Side-chain edits in a minibinder against a SAR116 tRNA-binding protein

The binder covers a patch of strands, loops and a short helix on a tRNA-binding protein from a SAR116 cluster bacterium. The patch has a hydrophobic center bordered by charged side chains and exposed backbone. All structures and binding outcomes here are computed, and none is measured.

Target sequence: MLSSNNEEISINDFSKLNLVLGTILEASKNVKAKKPAYILKIDFGTKVGLKYTSAQITNYPLKELIGRQVVAVCNLPSKKVAGFTSEVLILGAISGKNVHLLRPDIELENGTLIG

Starting binder, 71 residues: GKYKLKVKGPGRVTYIIRLRNKKGEVLEREFSMEAEPDDTKEDILEALKRLARYLERTNPDFKVEEAVAEN

Predicted complex (target, then binder):
């Protein structure tokens, strides 16, 4: 459950996030997850590399995800969810139960910083 | 053409894409995707083409020579 936090932060706090552009290369159902989720393989460019995550974005058909660019935080500690290790956190706009993925309006190089 | 579909139904599909540069060097990559029961051959072809475009974008001296989706 997401909640709003009105506490002010500094630009230095924001700058601690490694927000990076990647391309989804593979997507499949996370069959062990309690809530519907996909396991994603994402290319974040040569510096960050290939990463895996479980994301609750099943409002998208799998076919729409392949080759799609996404924005993720890449410097959080890995998190084990339902026996799967998520290495990144994909950003999305939350509308009810649906998550709407974020991307630039043009295709850019994987690894491009978001700021 | 260079895009071939050998998909018999839903489930795990293997996408195999071969690229070649002007020097004759070959690059081949494999991806694994799940095809849902209501996916059409055109949906699978689009996924194959998106992966091919990704490979050309990330390997600019190489061009797709053959791309196959199969299960």
């Amino acid at each position: 459950m997401l909640s709003s936090n009105n506490e002010e932060i500094s630009i230095n706090d924001f700058s601690k996030l490694n927000l990076v552009l990647g391309t989804i290369l593979e997507a499949s159902k996370n069959v062990k997850a309690k809530k519907p989720a996909y396991i994603l393989k994402i290319d974040f460019g040569t510096k960050v590399g290939l990463k895996y995550t479980s994301a609750q974005i099943t409002n998208y058909p799998l076919k729409e995800l392949i080759g799609r660019q996404v924005v993720a935080v890449c410097n959080l500690p890995s998190k084990k969810v339902a026996g799967f290790t998520s290495e990144v956190l994909i950003l999305g706009a939350i509308s009810g139960k649906n998550v709407h993925l974020l991307r630039p309006d043009i295709e850019l190089e994987n690894g491009t910083l978001i700021g | 053409g260079k895009y071939k579909l050998k998909v018999k139904g839903p489930g795990r599909v293997t996408y195999i894409i071969r690229l070649r540069n002007k020097k004759g060097e070959v690059l081949e990559r494999e991806f694994s995707m799940e095809a849902e029961p209501d996916d059409t051959k055109e949906d699978i072809l689009e996924a194959l083409k998106r992966l091919a475009r990704y490979l050309e974008r990330t390997n600019p001296d190489f061009k797709v020579e053959e791309a196959v989706a199969e299960n």

The binder's third strand runs along target residues Leu25 to Lys29, and the loop that follows reaches target Leu62 and Lys63. Its helix lies across target Leu25 and Ile66 and extends to target Glu107. Each variant is compared with the working design, the best so far, and every edit refers to the binder.

Variant 1. The edit p.Ser32Ala renders the binder less potent in the prediction. This third-strand residue keeps its backbone hydrogen bond to target Glu26, but binder Ala47 loses contact with target Ile66. The local contacts do not explain the decline, although alanine's weak preference for strands may contribute.

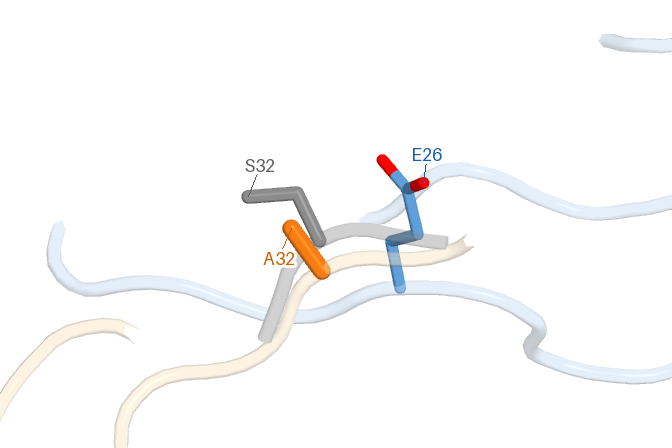
The p.Ser32Ala edit beside target Glu26, with the old side chain in gray, the new one in orange and the target in blue. Here and below, any dashes link polar atoms that lie close in one sampled model; some don't hold up in repeat predictions, and the text doesn't count them.

Variant 2. Incorporating p.Asp43Tyr is predicted to reduce affinity sharply. Binder Asp43, in the helix, rests against target Lys63 and forms a salt bridge with it. With tyrosine, the complex cannot be modelled reliably, so its contacts are unknown. Removing the negative charge and adding a bulky ring could both be responsible.

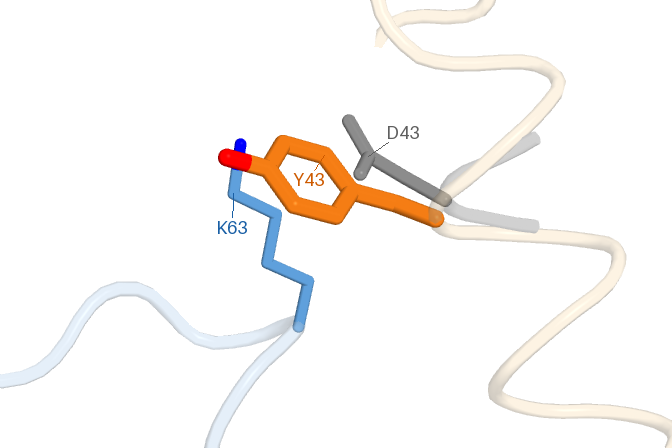
The p.Asp43Tyr variant laid onto the earlier design's pose, near target Lys63.

Variant 3. Against the working design, p.Thr58Val loses on predicted affinity. Threonine at this helix position only grazes target Asn110, and valine makes similarly faint contact with target Asn110 and Asp43. Binder Arg50 and Arg53 gain packing on target Gly67 and Glu107, respectively, while binder Glu34 stops packing on target Lys29 and Leu62. Replacing the hydroxyl with a methyl group may shift the binder at the expense of that distant site.

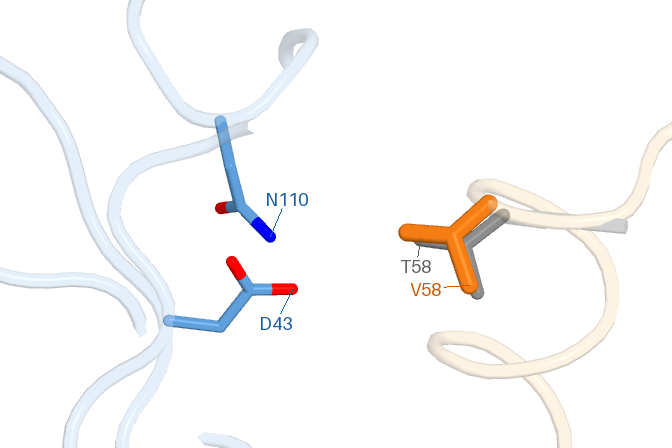
The p.Thr58Val edit with target Asp43 and Asn110.

Variant 4. The edit p.Tyr15Phe makes the modelled binder more potent. Neither ring at this second-strand position contacts the target consistently. However, binder Glu34 gains a backbone-to-backbone hydrogen bond with target Ala27, and binder Glu36 gains a salt bridge with target Lys29. Removing the hydroxyl may adjust the binder's internal packing so that its third strand sits better. This variant becomes the working design.

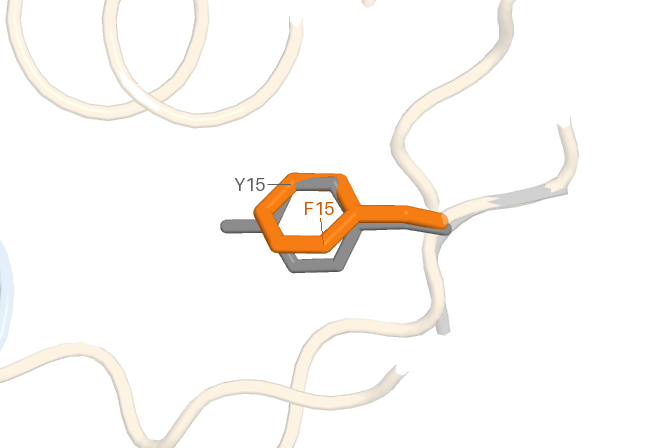
The p.Tyr15Phe edit, with no target residue close enough to draw.

Variant 5. Incorporating p.Ser32Lys is not expected to alter affinity appreciably. Lysine preserves the backbone hydrogen bond to target Glu26 and adds packing against that residue, without forming a salt bridge. The two interactions gained in variant 4 disappear, which may offset the extra contact. Serine stays.

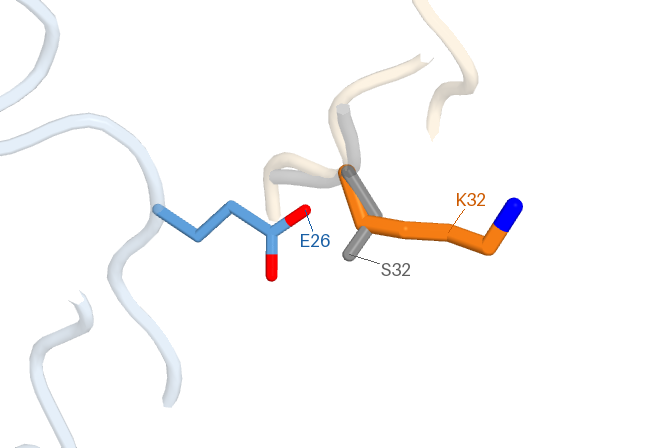
The p.Ser32Lys edit beside target Glu26.

Variant 6. Compared with the working design, p.Ala47Val loses on computed affinity. Alanine in the helix touches target Ile66, and valine also reaches target Lys63. Binder Met33 and Arg50 gain contacts with target Leu62 and Gly67, respectively. Against these gains, the third strand loses its backbone hydrogen bonds to target Glu26 and Ala27, along with the packing of binder Glu34 on target Ser28. In this design, the branched side chain may nudge the strand away from its partner.

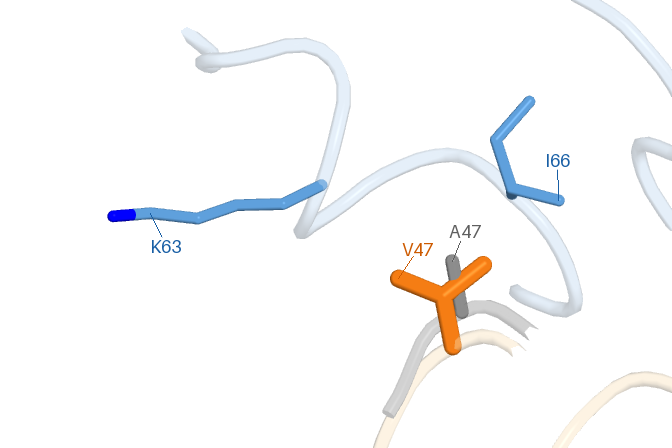
The p.Ala47Val edit with target Lys63 and Ile66.

Variant 7. The edit p.Arg12Met renders the binder more potent, according to the prediction. Arginine at this second-strand position has no persistent target contact, whereas methionine lies against target Ser28. A flexible, uncharged side chain plausibly settles more easily here, next to the positive charge of target Lys29. The salt bridge from binder Glu36 to that lysine is lost, so it appears dispensable. The working design now carries p.Arg12Met/p.Tyr15Phe.

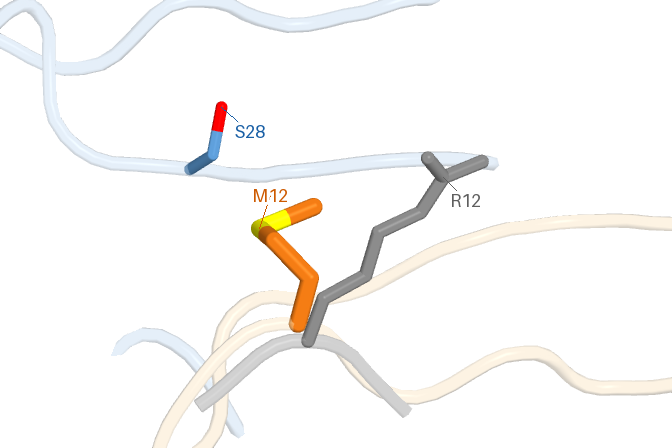
The p.Arg12Met edit beside target Ser28.

Variant 8. Incorporating p.Ser32Lys, now alongside binder Met12, leaves predicted affinity about the same. Lysine retains the backbone hydrogen bond to target Glu26 and adds no other contact. As in variant 5, placing a positive charge near this glutamate brings no evident advantage, and serine is retained.

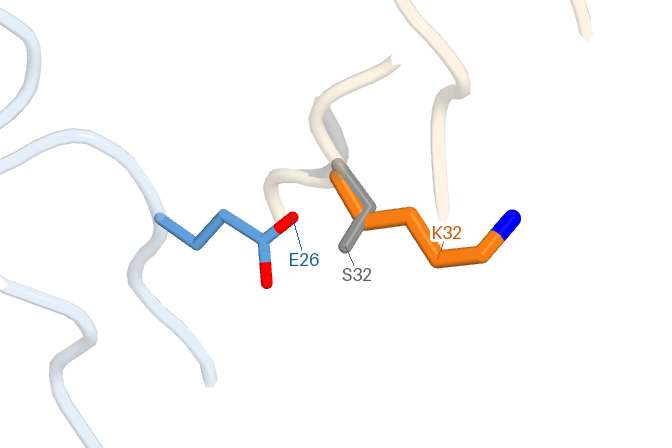
The p.Ser32Lys edit in the updated design, beside target Glu26.

Variant 9. Against the working design, p.Phe31Tyr ties on predicted affinity. Both third-strand rings rest on target Leu25 and Glu26. The shared aromatic surface probably provides what this site needs, and the added hydroxyl finds no hydrogen-bonding partner on the target. Phenylalanine stays.

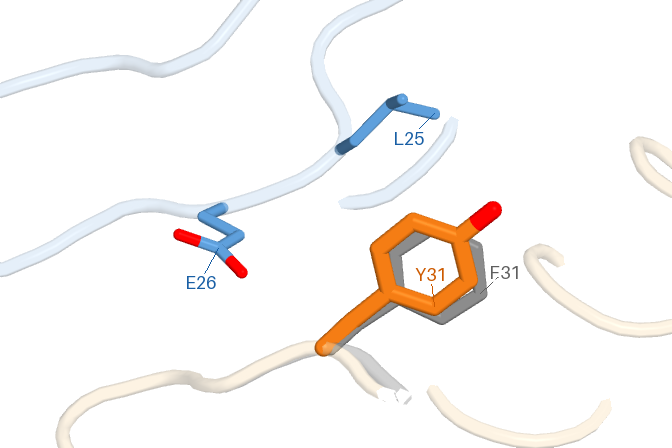
The p.Phe31Tyr edit with target Leu25 and Glu26.

Variant 10. With binder Met12 present, p.Ala47Val renders the modelled binder neither more nor less potent. Valine again extends the contact from target Ile66 to Lys63, while binder Asp39 and Tyr54 lose packing on target Lys63 and Thr23, respectively. Unlike in variant 6, the strand's backbone hydrogen bonds survive, which may explain the milder result. The cost of valine seems to depend on the surrounding design, and alanine is kept.

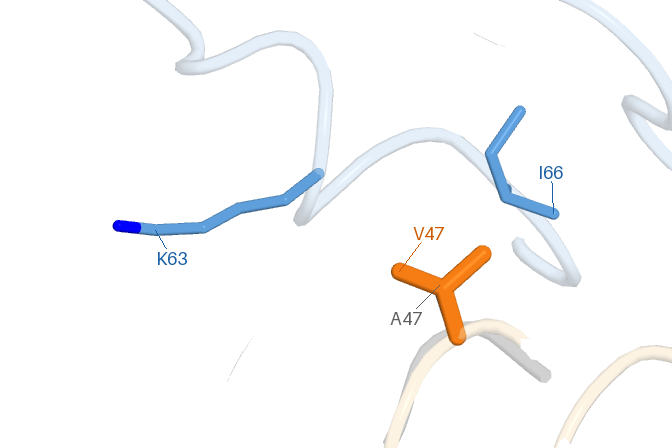
The p.Ala47Val edit in the updated design, with target Lys63 and Ile66.

Variant 11. Incorporating p.Phe31Ala is expected to reduce affinity greatly. Phenylalanine covers target Leu25 and Glu26, which alanine hardly reaches. Together with the tolerance for tyrosine, this suggests that a large ring is needed to bury this part of the surface.

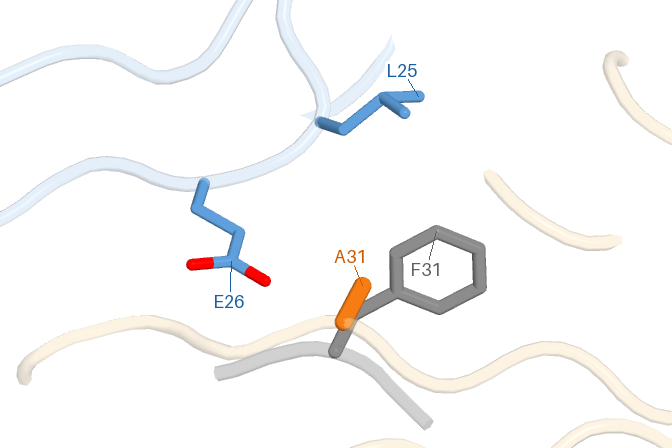
The p.Phe31Ala edit with target Leu25 and Glu26.

Variant 12. Relative to the working design, p.Glu36His loses on modelled affinity. The loop glutamate packs against target Leu62 and hydrogen-bonds to its backbone, whereas histidine keeps no regular target contact. A carboxylate suits the exposed backbone amides at the start of a helix, and the largely neutral histidine ring is probably a poor substitute.

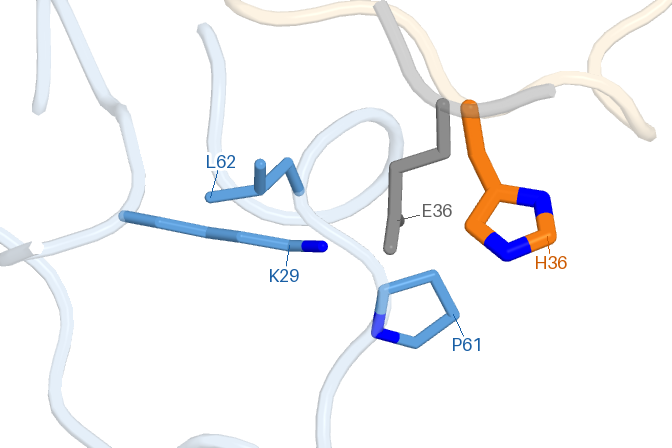
The p.Glu36His edit with target Lys29, Pro61 and Leu62.

Variant 13. The edit p.Asp38Glu leaves the binder's predicted potency essentially unchanged. Neither residue at this loop position engages the target consistently, so lengthening the side chain while keeping its charge likely matters little. The edit is not carried forward.

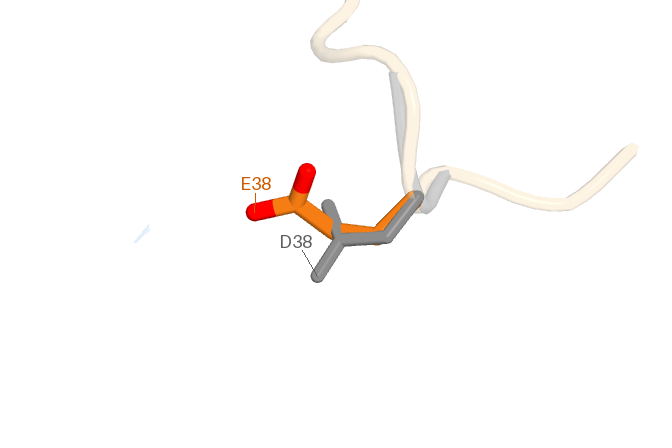
The p.Asp38Glu edit, with no target residue within drawing range.

Variant 14. Incorporating p.Glu46Asp is predicted to have no clear effect on affinity. Although this helix position neighbors binder Ala47 at the interface, neither acid makes a lasting target contact. The shorter side chain is tolerated but not adopted.

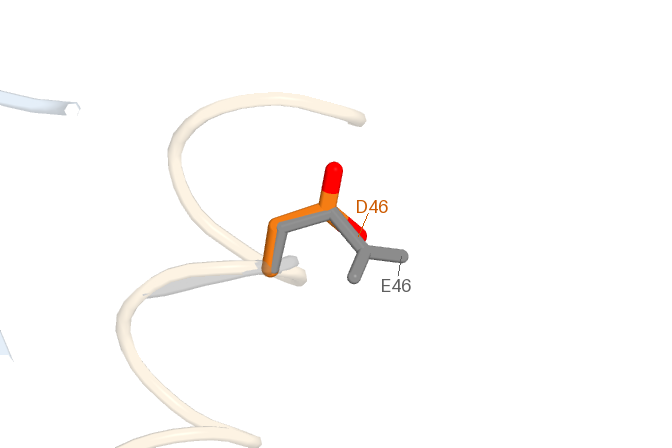
The p.Glu46Asp edit, with no target residue near enough to show.

Variant 15. Against the working design, p.Glu66Ser ties on computed affinity. The position lies in the binder's fourth strand and has no stable target contact before or after the edit. Its negative charge appears unnecessary for the interface, and the working design is unchanged.

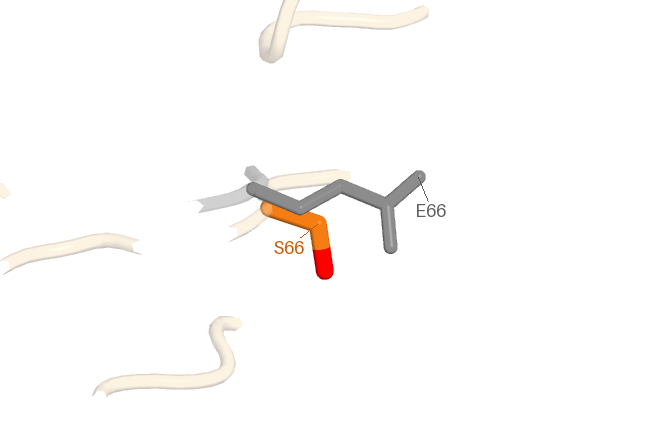
The p.Glu66Ser edit, with no target residue close enough to appear.

Variant 16. The edit p.Ser32Pro renders the binder far less potent in the prediction. Proline touches target Glu26 but loses the backbone hydrogen bond that serine, alanine and lysine all make. Binder Glu34 loses its bond to target Ala27, and both it and binder Met12 leave target Ser28. A restored salt bridge from binder Glu36 to target Lys29 and new contacts from binder Arg50 and Leu51 to target Gly67 do not compensate. Proline lacks an amide hydrogen and constrains the backbone, so it probably disrupts the strand pairing.

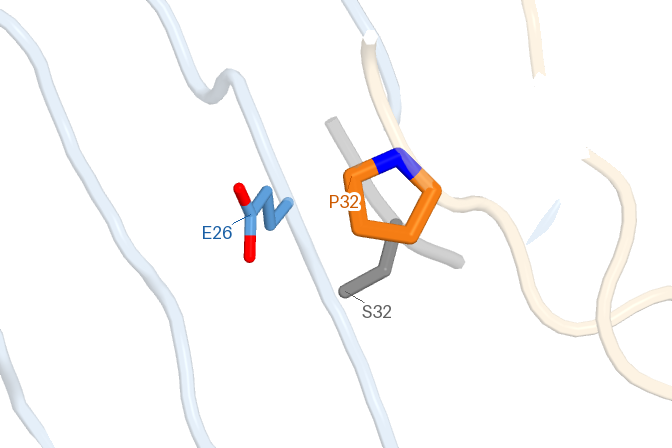
The p.Ser32Pro edit beside target Glu26.

Variant 17. Incorporating p.Arg20Lys is not expected to change affinity noticeably. Both residues are positively charged, and neither maintains contact with the target from this second-strand position. Arginine stays.

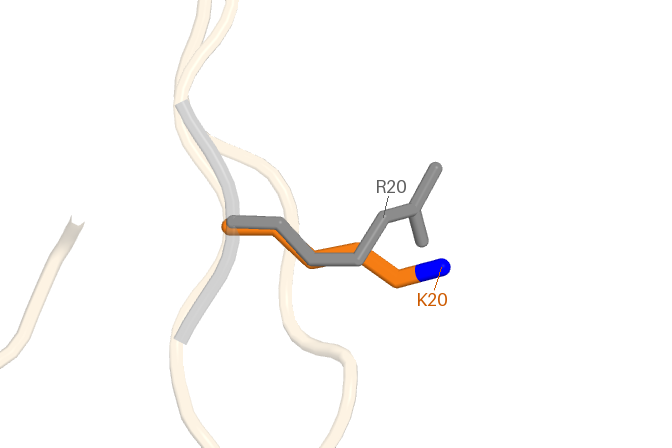
The p.Arg20Lys edit, with no target residue near enough to draw.

The best design overall is variant 7, carrying p.Arg12Met/p.Tyr15Phe. Its interface is modelled with confidence, and its predicted binding is far better than that of the starting binder.

Final binder: GKYKLKVKGPGMVTFIIRLRNKKGEVLEREFSMEAEPDDTKEDILEALKRLARYLERTNPDFKVEEAVAEN

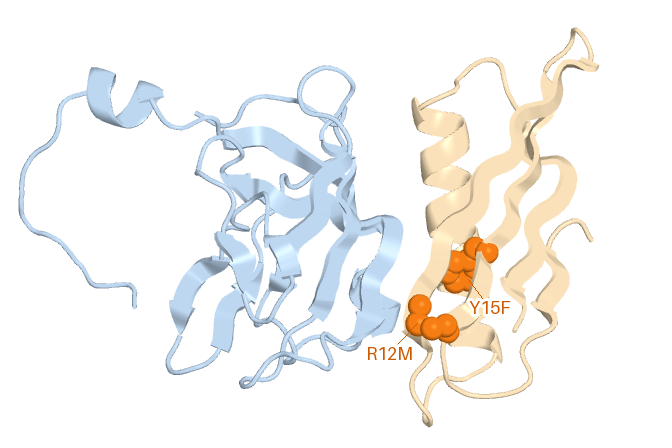
The final complex, with the target in pale blue, the binder in pale orange and the side chains that differ from the start as orange spheres.

For this target, the predictions favor a binder strand that makes backbone hydrogen bonds to target Glu26 and Ala27, through binder positions 32 and 34. They favor an aromatic ring at binder position 31 over target Leu25, serine or lysine at 32, and a small residue at 47 against target Ile66. On the polar rim, they favor binder Glu36 at the backbone of target Leu62 and binder Asp43 paired with target Lys63. Methionine at binder position 12 is preferred beside target Ser28, and phenylalanine at 15 appears to help indirectly.

The modelled interface also uses binder Met33 and Leu51 on target Ile66, binder Tyr54 on target Thr23, Leu25 and Asp43, and binder Asp39, Arg50 and Arg57 for polar contacts. No variant edits these positions, so their individual importance is untested.

The predictions argue most strongly against proline at binder position 32, removal of the ring at 31 and tyrosine at 43. They also disfavor alanine at 32, histidine at 36 and valine at 58, while valine at 47 is neutral at best.